# Fitting a helical minibinder to a Lactobacillales transcriptional repressor

Aromatic rings and carboxylates lie side by side on this surface of a transcriptional repressor from Lactobacillales. That poses a chemical problem: burying a ring is generally favorable, but stripping water from a neighboring charge is costly unless it gains a new partner.

Target sequence: MNHHANEHFEREFGRHSEDTQQTVDHIISELKKKRIRITEPRKAIITYMVNSHSHPTAEEIYEDLLPDNPGMSFATIYNNLDILIEHGYVHEMKFSGVTSRYDFLGHQHFHIMCEKCGKVTDFPARDLELLKEDAKTHTGYVVRAASVEMFGICPSCQKEDKGV

Starting binder, 69 residues: DDDEELERLIARFEQARDDRELEEVFEELGQLFLRVLKRNGGKRGDPEVKRAQAAIEAFRAALRERRRQ

Modelled complex:
């Protein structure tokens, strides 16, 4: 008999953009199981985050959603981001003196933020699975999510620093 | 002027006694941010825009702390 050891990695790793609606439906289903009411604004925010690859700020989410969601408020956005962070679907990238950016954790990759302009760039998470395996080996935890944040100066800001 | 409005919003936050008042202040701060952002041509890197964004984050952090008590 075949045994499926550690199904967590397979669930989170093998799904991509063709399943975007399935991902939204999964998140909604899981939140319903936790007795969290699914309102239209909450659904819109979940859908936005699942489809986002830009690491938006709350203000960007607000402006993008408001035309089709006229009852949207900043309080609603922040409350729902807090729910998604609490349940492990979103990571908040904080930076001193810069507004937080939000990353949907269905994608495993590294983030690097420019300390001058706040641009966030992704690059492949080739080693993130090795880090998760090391953490499991050393601590015994079932690792549910991981993110790596780096900080630096982007090429555009490097050119500005050098002048002409 | 927006600096005076920000000071008034801070004062209202400190005086607020229930969640509805806090949410109203939060929404007004968000609207202040949008005015500042639009006045600066949507440029999020401008110092004025960054100050308004920082104020939102400070209020959000204080709101979370107050609710946990």
């Amino acid at each position: 008999m075949n045994h499926h050891a550690n199904e967590h990695f397979e669930r989170e790793f093998g799904r991509h953009s063709e399943d975007t609606q399935q991902t939204v439906d999964h998140i909604i289903s899981e939140l319903k199981k936790k007795r969290i009411r699914i309102t239209e604004p909450r659904k819109a925010i979940i859908t936005y985050m699942v489809n986002s690859h830009s690491h938006p700020t709350a203000e960007e989410i607000y402006e993008d959603l408001l035309p089709d969601n006229p009852g949207m408020s900043f309080a609603t956005i922040y409350n729902n981001l807090d729910i998604l962070i609490e349940h492990g679907y979103v990571h908040e990238m904080k930076f001193s003196g810069v507004t937080s950016r939000y990353d949907f954790l269905g994608h495993q990759h590294f983030h690097i933020m420019c300390e001058k302009c706040g641009k966030v760039t992704d690059f492949p998470a080739r080693d993130l699975e090795l880090l998760k395996e090391d953490a499991k080996t050393h601590t015994g935890y079932v690792v549910r999510a991981a993110s790596v944040e780096m900080f630096g100066i982007c090429p555009s800001c490097q050119k500005e620093d050098k002048g002409v | 002027d927006d600096d005076e409005e920000l000071e008034r919003l801070i004062a209202r936050f400190e005086q607020a006694r229930d969640d509805r008042e806090l949410e109203e202040v939060f929404e007004e701060l968000g609207q202040l941010f949008l005015r500042v952002l639009k006045r600066n041509g949507g440029k999020r890197g401008d110092p004025e825009v960054k100050r308004a964004q920082a104020a939102i984050e400070a209020f959000r952090a204080a709101l979370r702390e107050r609710r946990r008590q």

All structures and outcomes here were computed from predicted interfaces, and none was measured. Each trial made replacements in the incumbent, the best binder so far. The starting design could not be placed reliably on the target.

## Trial 1: p.Gly30Ile

Binder Gly30, in helix 2 and without assignable contacts, became a branched, hydrophobic isoleucine. The predicted effect was negative. The variant also lacked a reliable placement, so contacts could not explain the result.

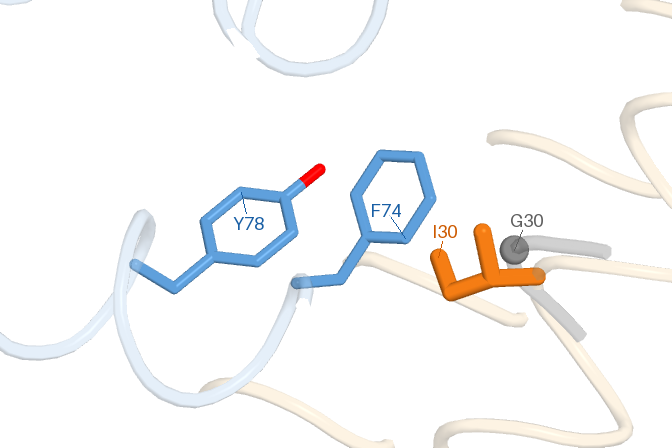
The p.Gly30Ile replacement, old residue in gray and new in orange, with target Phe74 and Tyr78 in blue. Only one of the repeated predictions is pictured each time, with dashes for its possible hydrogen bonds; the text follows the consensus of the predictions, so the two can differ.

## Trial 2: p.Gln53Ser + p.Arg64Tyr

In binder helix 3, Gln53 was shortened to serine and Arg64 became aromatic; neither had known partners. Together they had a negative predicted effect, and the starting design stayed. Docking remained uncertain, leaving the cause unresolved.

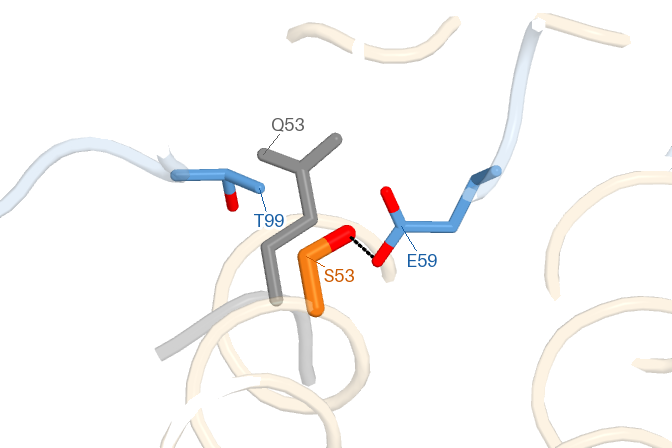
The p.Gln53Ser replacement with target Glu59 and Thr99.

## Trial 3: p.Gln53Asn

Binder Gln53, still without defined contacts, kept its amide but lost a methylene. The modelled interface improved greatly, and this variant became the incumbent. The binder now had a defined position, with Asn53 lying against target Thr99 and hydrogen-bonding to it. The shorter, less flexible side chain probably held its amide at a suitable distance from this target loop.

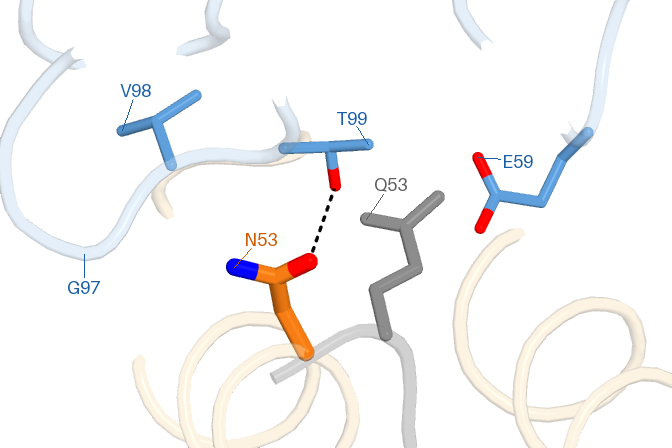
The p.Gln53Asn replacement with target Glu59, Gly97, Val98 and Thr99.

## Trial 4: p.Arg60Glu

This replacement reversed a charge in binder helix 3. Arg60 had rested on target Tyr78, formed salt bridges with Asp82 and Glu92, and hydrogen-bonded to Tyr102. The predicted effect was strongly negative. No dependable complex remained, plausibly because glutamate faced repulsion from the carboxylates that arginine had bridged.

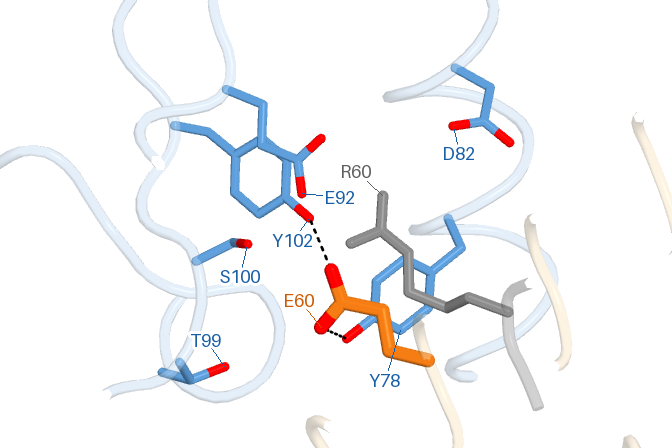
The p.Arg60Glu replacement with target Tyr78, Asp82, Glu92 and Tyr102.

## Trial 5: p.Phe33Val + p.Arg44Trp

Binder Phe33, in helix 2, had leaned on target Glu59. Binder loop residue Arg44 had hydrogen-bonded to target Thr57 and paired with Glu59 and Glu60, though near the like charge of Arg101. With valine and tryptophan installed, the modelled interface deteriorated sharply.

Val33 still met target Glu59, while Trp44 lay against target Val98. Packing between binder Glu23 and target Ala75 disappeared, as did that between binder Asn53 and target Thr99. The lost salt bridges may have mattered, but neither replacement was tested alone.

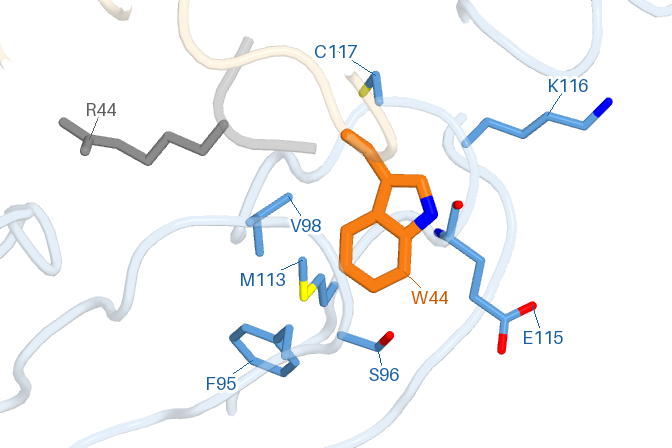
The p.Arg44Trp replacement with target Phe95, Val98, Lys116 and Cys117, the old binder superimposed on the new pose.

## Trial 6: p.Glu27Trp + p.Lys43Glu

Binder Glu27, in helix 2, had touched target Ser73 and hydrogen-bonded to Tyr62 and the Phe74 backbone. Binder loop residue Lys43 had no persistent partner. Replacing both had a large negative predicted effect. The binder lost its defined placement, perhaps because a bulky indole could not accept glutamate's hydrogen bonds, although the loop's charge reversal could have contributed.

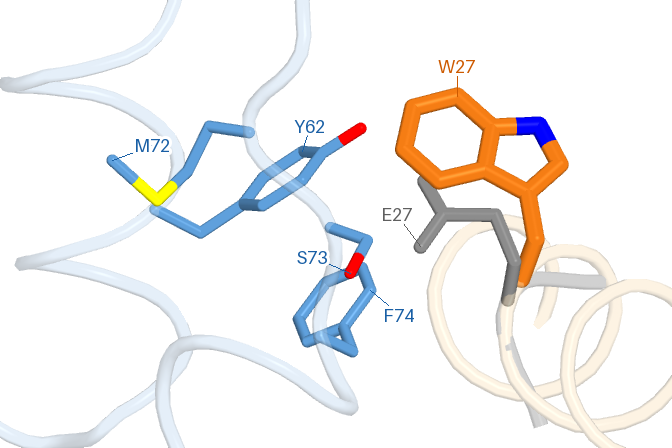
The p.Glu27Trp replacement with target Tyr62, Ser73 and Phe74, the variant superimposed on the earlier pose.

## Trial 7: p.Glu27Arg

Binder Glu27 alone was replaced, exchanging the carboxylate beside target Tyr62, Ser73 and Phe74 for a long cation. The modelled interface deteriorated severely, and no reliable arrangement emerged. Arginine's side chain donates hydrogen bonds, whereas the target's backbone NH probably called for an acceptor.

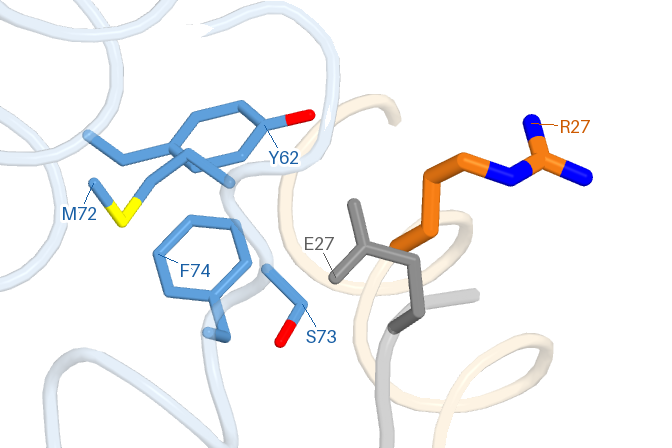
The p.Glu27Arg replacement with target Tyr62, Met72, Ser73 and Phe74.

## Trial 8: p.Leu9Ile + p.Gly45Asn

Neither binder Leu9, in helix 1, nor Gly45, in a loop, had consistently touched the target. The predicted effect of replacing them was positive, and both replacements joined Asn53 in the incumbent.

Ile9 stayed out of the interface, but Asn45 hydrogen-bonded to the backbone of target Lys116 and met Cys117. Binder Leu37 also gained contact with target Glu59. The new loop attachment seemed the likelier cause, though an internal packing effect of Ile9 could not be excluded.

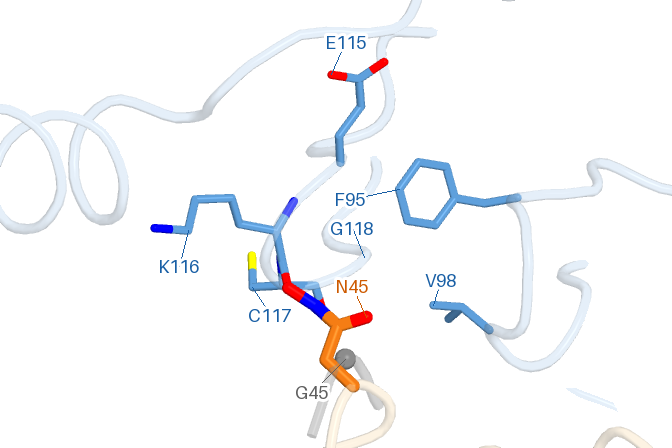
The p.Gly45Asn replacement with target Val98, Lys116, Cys117 and Gly118.

## Trial 9: p.Glu27Ala + p.Arg64Glu

Binder Glu27 gave up the group that bonded to target Tyr62 and Phe74, while binder Arg64, salt-bridged to target Asp82, became acidic. The predicted effect was heavily negative. The complex could no longer be modelled with confidence. A missing acceptor, repulsion from target Asp82, or both could have been responsible.

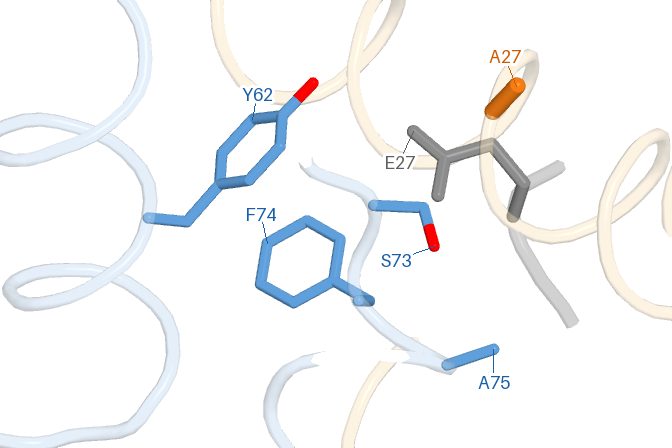
The p.Glu27Ala replacement with target Tyr62, Ser73, Phe74 and Ala75.

## Trial 10: p.Leu37Tyr + p.Arg44Phe

Aromatic residues replaced binder Leu37, which touched target Glu59 from helix 2, and binder Arg44, which met target Thr57 and Val98 and paired with Glu59 and Glu60. The modelled interface deteriorated markedly.

Tyr37 hydrogen-bonded to target Glu60, and Phe44 settled against target Val98, Thr99, Cys117 and Gly118. However, binder Leu34 left target Phe74, and binder Asn45 and Asn53 lost their bonds to the target backbone. The new packing apparently could not repay those losses and the vanished salt bridges.

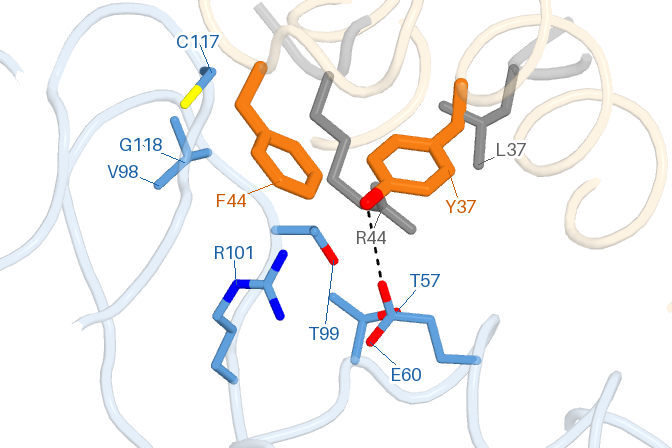
The p.Leu37Tyr + p.Arg44Phe replacements with target Glu60, Val98, Thr99, Cys117 and Gly118.

## Trial 11: p.Phe26Trp + p.Leu34Lys

In binder helix 2, Phe26 had covered target Phe74, Ala75 and Tyr78, while Leu34 nestled among target Glu59, Tyr62, Glu63 and Phe74. Enlarging one and charging the other had a strongly negative predicted effect. Docking became unreliable. Crowding by tryptophan or partial burial of lysine's charge may have disrupted the hydrophobic patch.

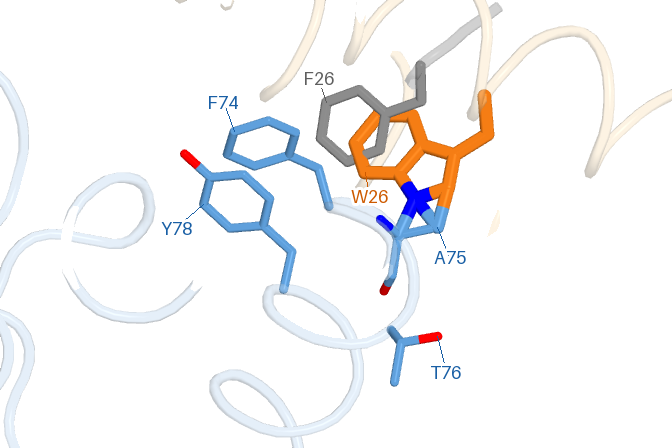
The p.Phe26Trp replacement with target Phe74, Ala75, Thr76 and Tyr78.

## Trial 12: p.Lys50Trp

Binder Lys50, which lay against target Gly97 from helix 3, became tryptophan. The modelled interface deteriorated. Trp50 kept that contact and hydrogen-bonded to the glycine's backbone, and binder Arg44 gained a bond to target Thr99. Yet binder Asn45 and Asn53 lost their bonds to the backbones of target Lys116 and Gly97, respectively, suggesting that the ring was accommodated at its neighbors' expense.

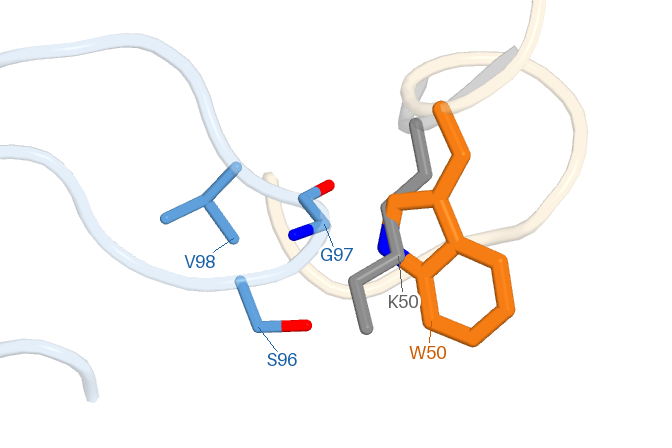
The p.Lys50Trp replacement with target Ser96, Gly97 and Val98.

## Trial 13: p.Gly30Leu

Binder Gly30, which only grazed target Phe74, became leucine. The predicted effect was large and negative. Leu30 reached target Phe74 and Tyr78, but binder Glu27 traded its hydrogen bond to target Tyr62 for packing against Phe74. Binder Leu37 and Ile56 also parted from target Glu59 and Tyr78, respectively. Glycine had probably left room for the target's rings to approach the helix closely.

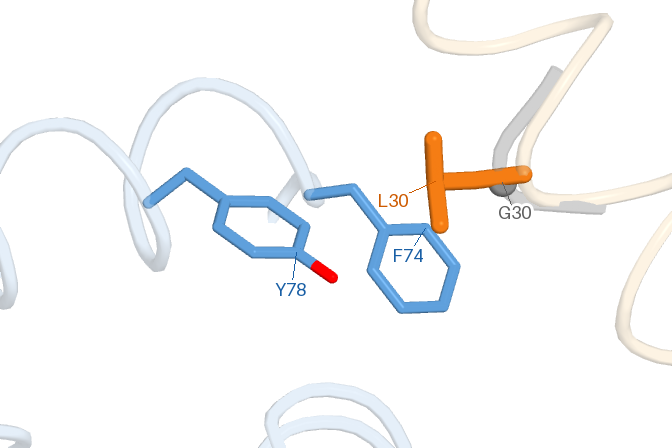
The p.Gly30Leu replacement with target Phe74 and Tyr78.

## Trial 14: p.Phe26Tyr + p.Lys50Gln

Binder Phe26, against target Phe74, Ala75 and Tyr78, gained a hydroxyl, and binder Lys50, beside target Gly97, became a neutral amide. The modelled interface deteriorated greatly.

Tyr26 retained target Ala75 and Tyr78 but lost Phe74. Gln50 hydrogen-bonded to the target Gly97 backbone, while binder Asn53 lost its own bond there, as it had with Trp50. Competition for that backbone was plausible, but could not be separated from any cost of burying the hydroxyl.

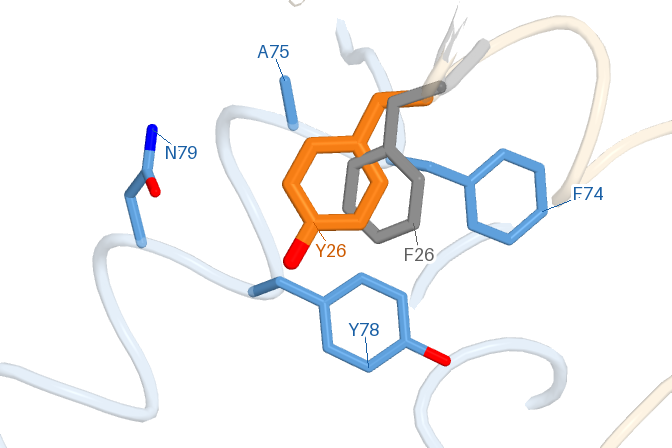
The p.Phe26Tyr replacement with target Phe74, Ala75, Tyr78 and Asn79.

## Trial 15: p.Glu27Asn

A shorter, neutral amide replaced binder Glu27, the partner of target Tyr62, Ser73 and Phe74. The predicted effect was roughly neutral, and the incumbent was retained. Asn27 hydrogen-bonded to the backbone of target Phe74 and Ala75, giving up Tyr62 and Ser73. This suggested that satisfying the backbone mattered more than carrying a negative charge.

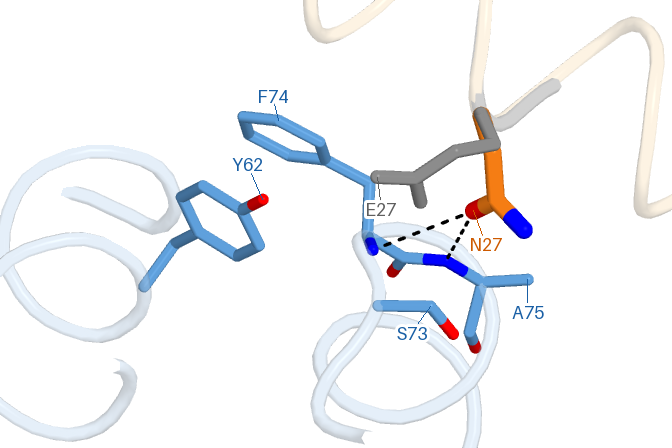
The p.Glu27Asn replacement with target Tyr62, Ser73, Phe74 and Ala75.

## Trial 16: p.Glu27Asp + p.Phe33Lys

Binder Glu27, bonded to target Tyr62 and Phe74, was shortened with its charge intact. Binder Phe33, against target Glu59 and Thr99, became lysine. The modelled interface improved, and both replacements entered the incumbent.

Asp27 let go of target Tyr62 but kept Ser73 and the Phe74 backbone bond. Lys33 preserved the ring's contacts while adding a salt bridge to target Glu59 and a hydrogen bond to Thr99. Target Phe74 gained binder Gln31 and lost binder Phe26, while binder Arg44 gave up its packing with target Thr57 and salt bridge to Glu59. Lysine's hydrocarbon stem and charged tip probably suited this polar spot, though its contribution was not isolated.

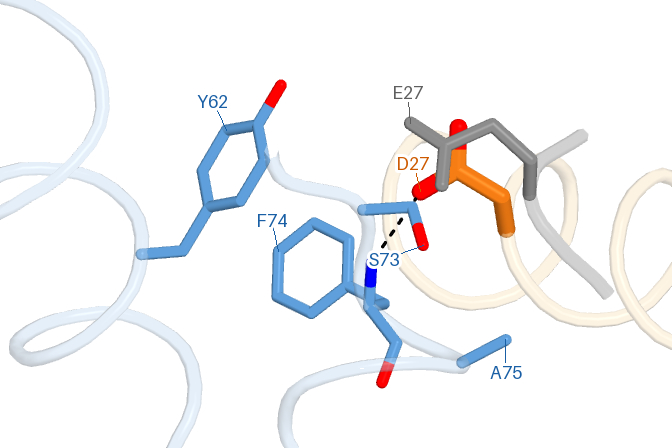
The p.Glu27Asp replacement with target Tyr62, Ser73, Phe74 and Ala75.

## Trial 17: p.Asp18Glu + p.Gly42Arg

Binder loop residues Asp18 and Gly42 had no lasting target contacts. Their replacement left the modelled interface essentially unchanged in quality, and neither was kept. Glu18 remained unengaged, while Arg42 formed a salt bridge with target Glu63. That acid already paired with binder Lys38, so another cation may have added little.

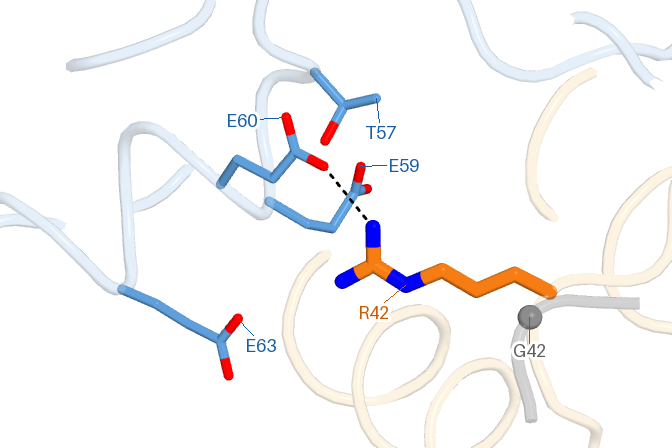
The p.Gly42Arg replacement with target Thr57, Glu59, Glu60 and Glu63.

## Trial 18: p.Leu34Ala + p.Lys38Tyr

In binder helix 2, Leu34 had filled the space among target Glu59, Tyr62, Glu63 and Phe74, and Lys38 had paired with target Glu63. A strongly negative predicted effect followed their replacement. Ala34 only brushed target Glu59, Tyr38 found no stable partner, and binder Arg67 lost its salt bridge to target Glu86. Lost packing and lost charge pairing may both have contributed.

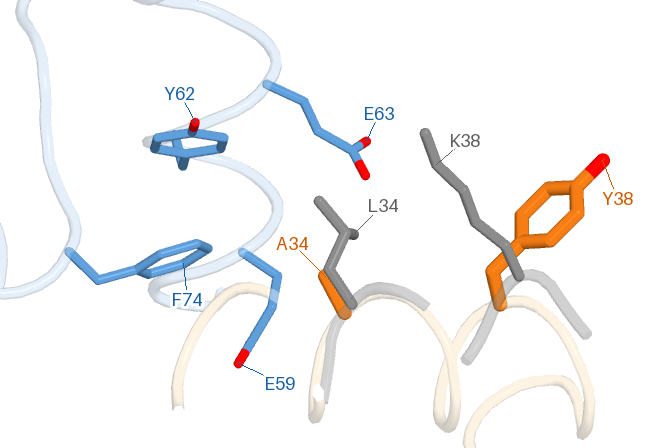
The p.Leu34Ala + p.Lys38Tyr replacements with target Glu59, Tyr62, Glu63 and Phe74.

## Trial 19: p.Gly30Asn + p.Lys33Ile

Binder Gly30, scarcely touching target Phe74, gained an amide, while binder Lys33, bonded to target Glu59 and Thr99, became hydrophobic. The modelled interface deteriorated steeply.

Asn30 contacted target Phe74, which regained binder Phe26 but lost binder Gln31 and Leu34. Ile33 kept only packing with target Glu59. Binder Asp27 left target Ser73, although binder Arg44 recovered target Thr57. Crowding at binder position 30 and the loss of lysine's polar bonds were both plausible causes.

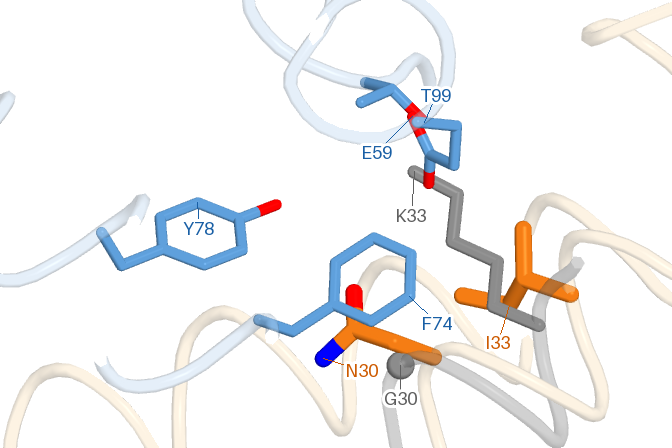
The p.Gly30Asn + p.Lys33Ile replacements with target Glu59, Phe74, Tyr78 and Thr99.

## The resulting design: p.Leu9Ile + p.Glu27Asp + p.Phe33Lys + p.Gly45Asn + p.Gln53Asn

The incumbent from trial 16 was the best overall, with a confidently modelled interface that had improved greatly over the start.

Final binder sequence: DDDEELERIIARFEQARDDRELEEVFDELGQLKLRVLKRNGGKRNDPEVKRANAAIEAFRAALRERRRQ

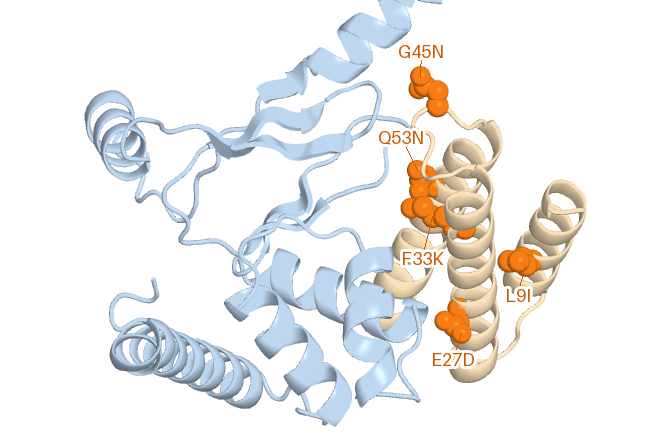
The final complex, with the target in pale blue, the binder in pale orange and side chains differing from the start as orange spheres.

## What the predictions favored

The clearest preference was for asparagine at binder position 53, hydrogen-bonding to target Gly97 and Thr99. In binder helix 2, the predictions favored Phe26 and Leu34 against the target's aromatic patch, with Gly30 leaving space between them. Binder position 27 suited an acceptor for the target Phe74 backbone: aspartate, glutamate or asparagine.

Around this core, the favored design matched target acids with binder cations: Lys33 with target Glu59, Lys38 with target Glu63, Arg44 with target Glu160, Arg60 with target Asp82 and Glu92, Arg64 with target Asp82, and Arg67 with target Glu86. Only Arg60 among these was tested alone. Binder Ile9 and Asn45 were carried forward, but neither held a steady contact in the final model.

The predictions argued against bulk at binder position 30, arginine at 27, tryptophan at 50 and an acid at 60. Paired replacements also cast doubt on aromatics at 44, larger rings at 26, and alanine or lysine at 34. New contacts were repeatedly a poor trade when they displaced the bond between binder Asn53 and the target backbone or crowded the target's aromatic rings.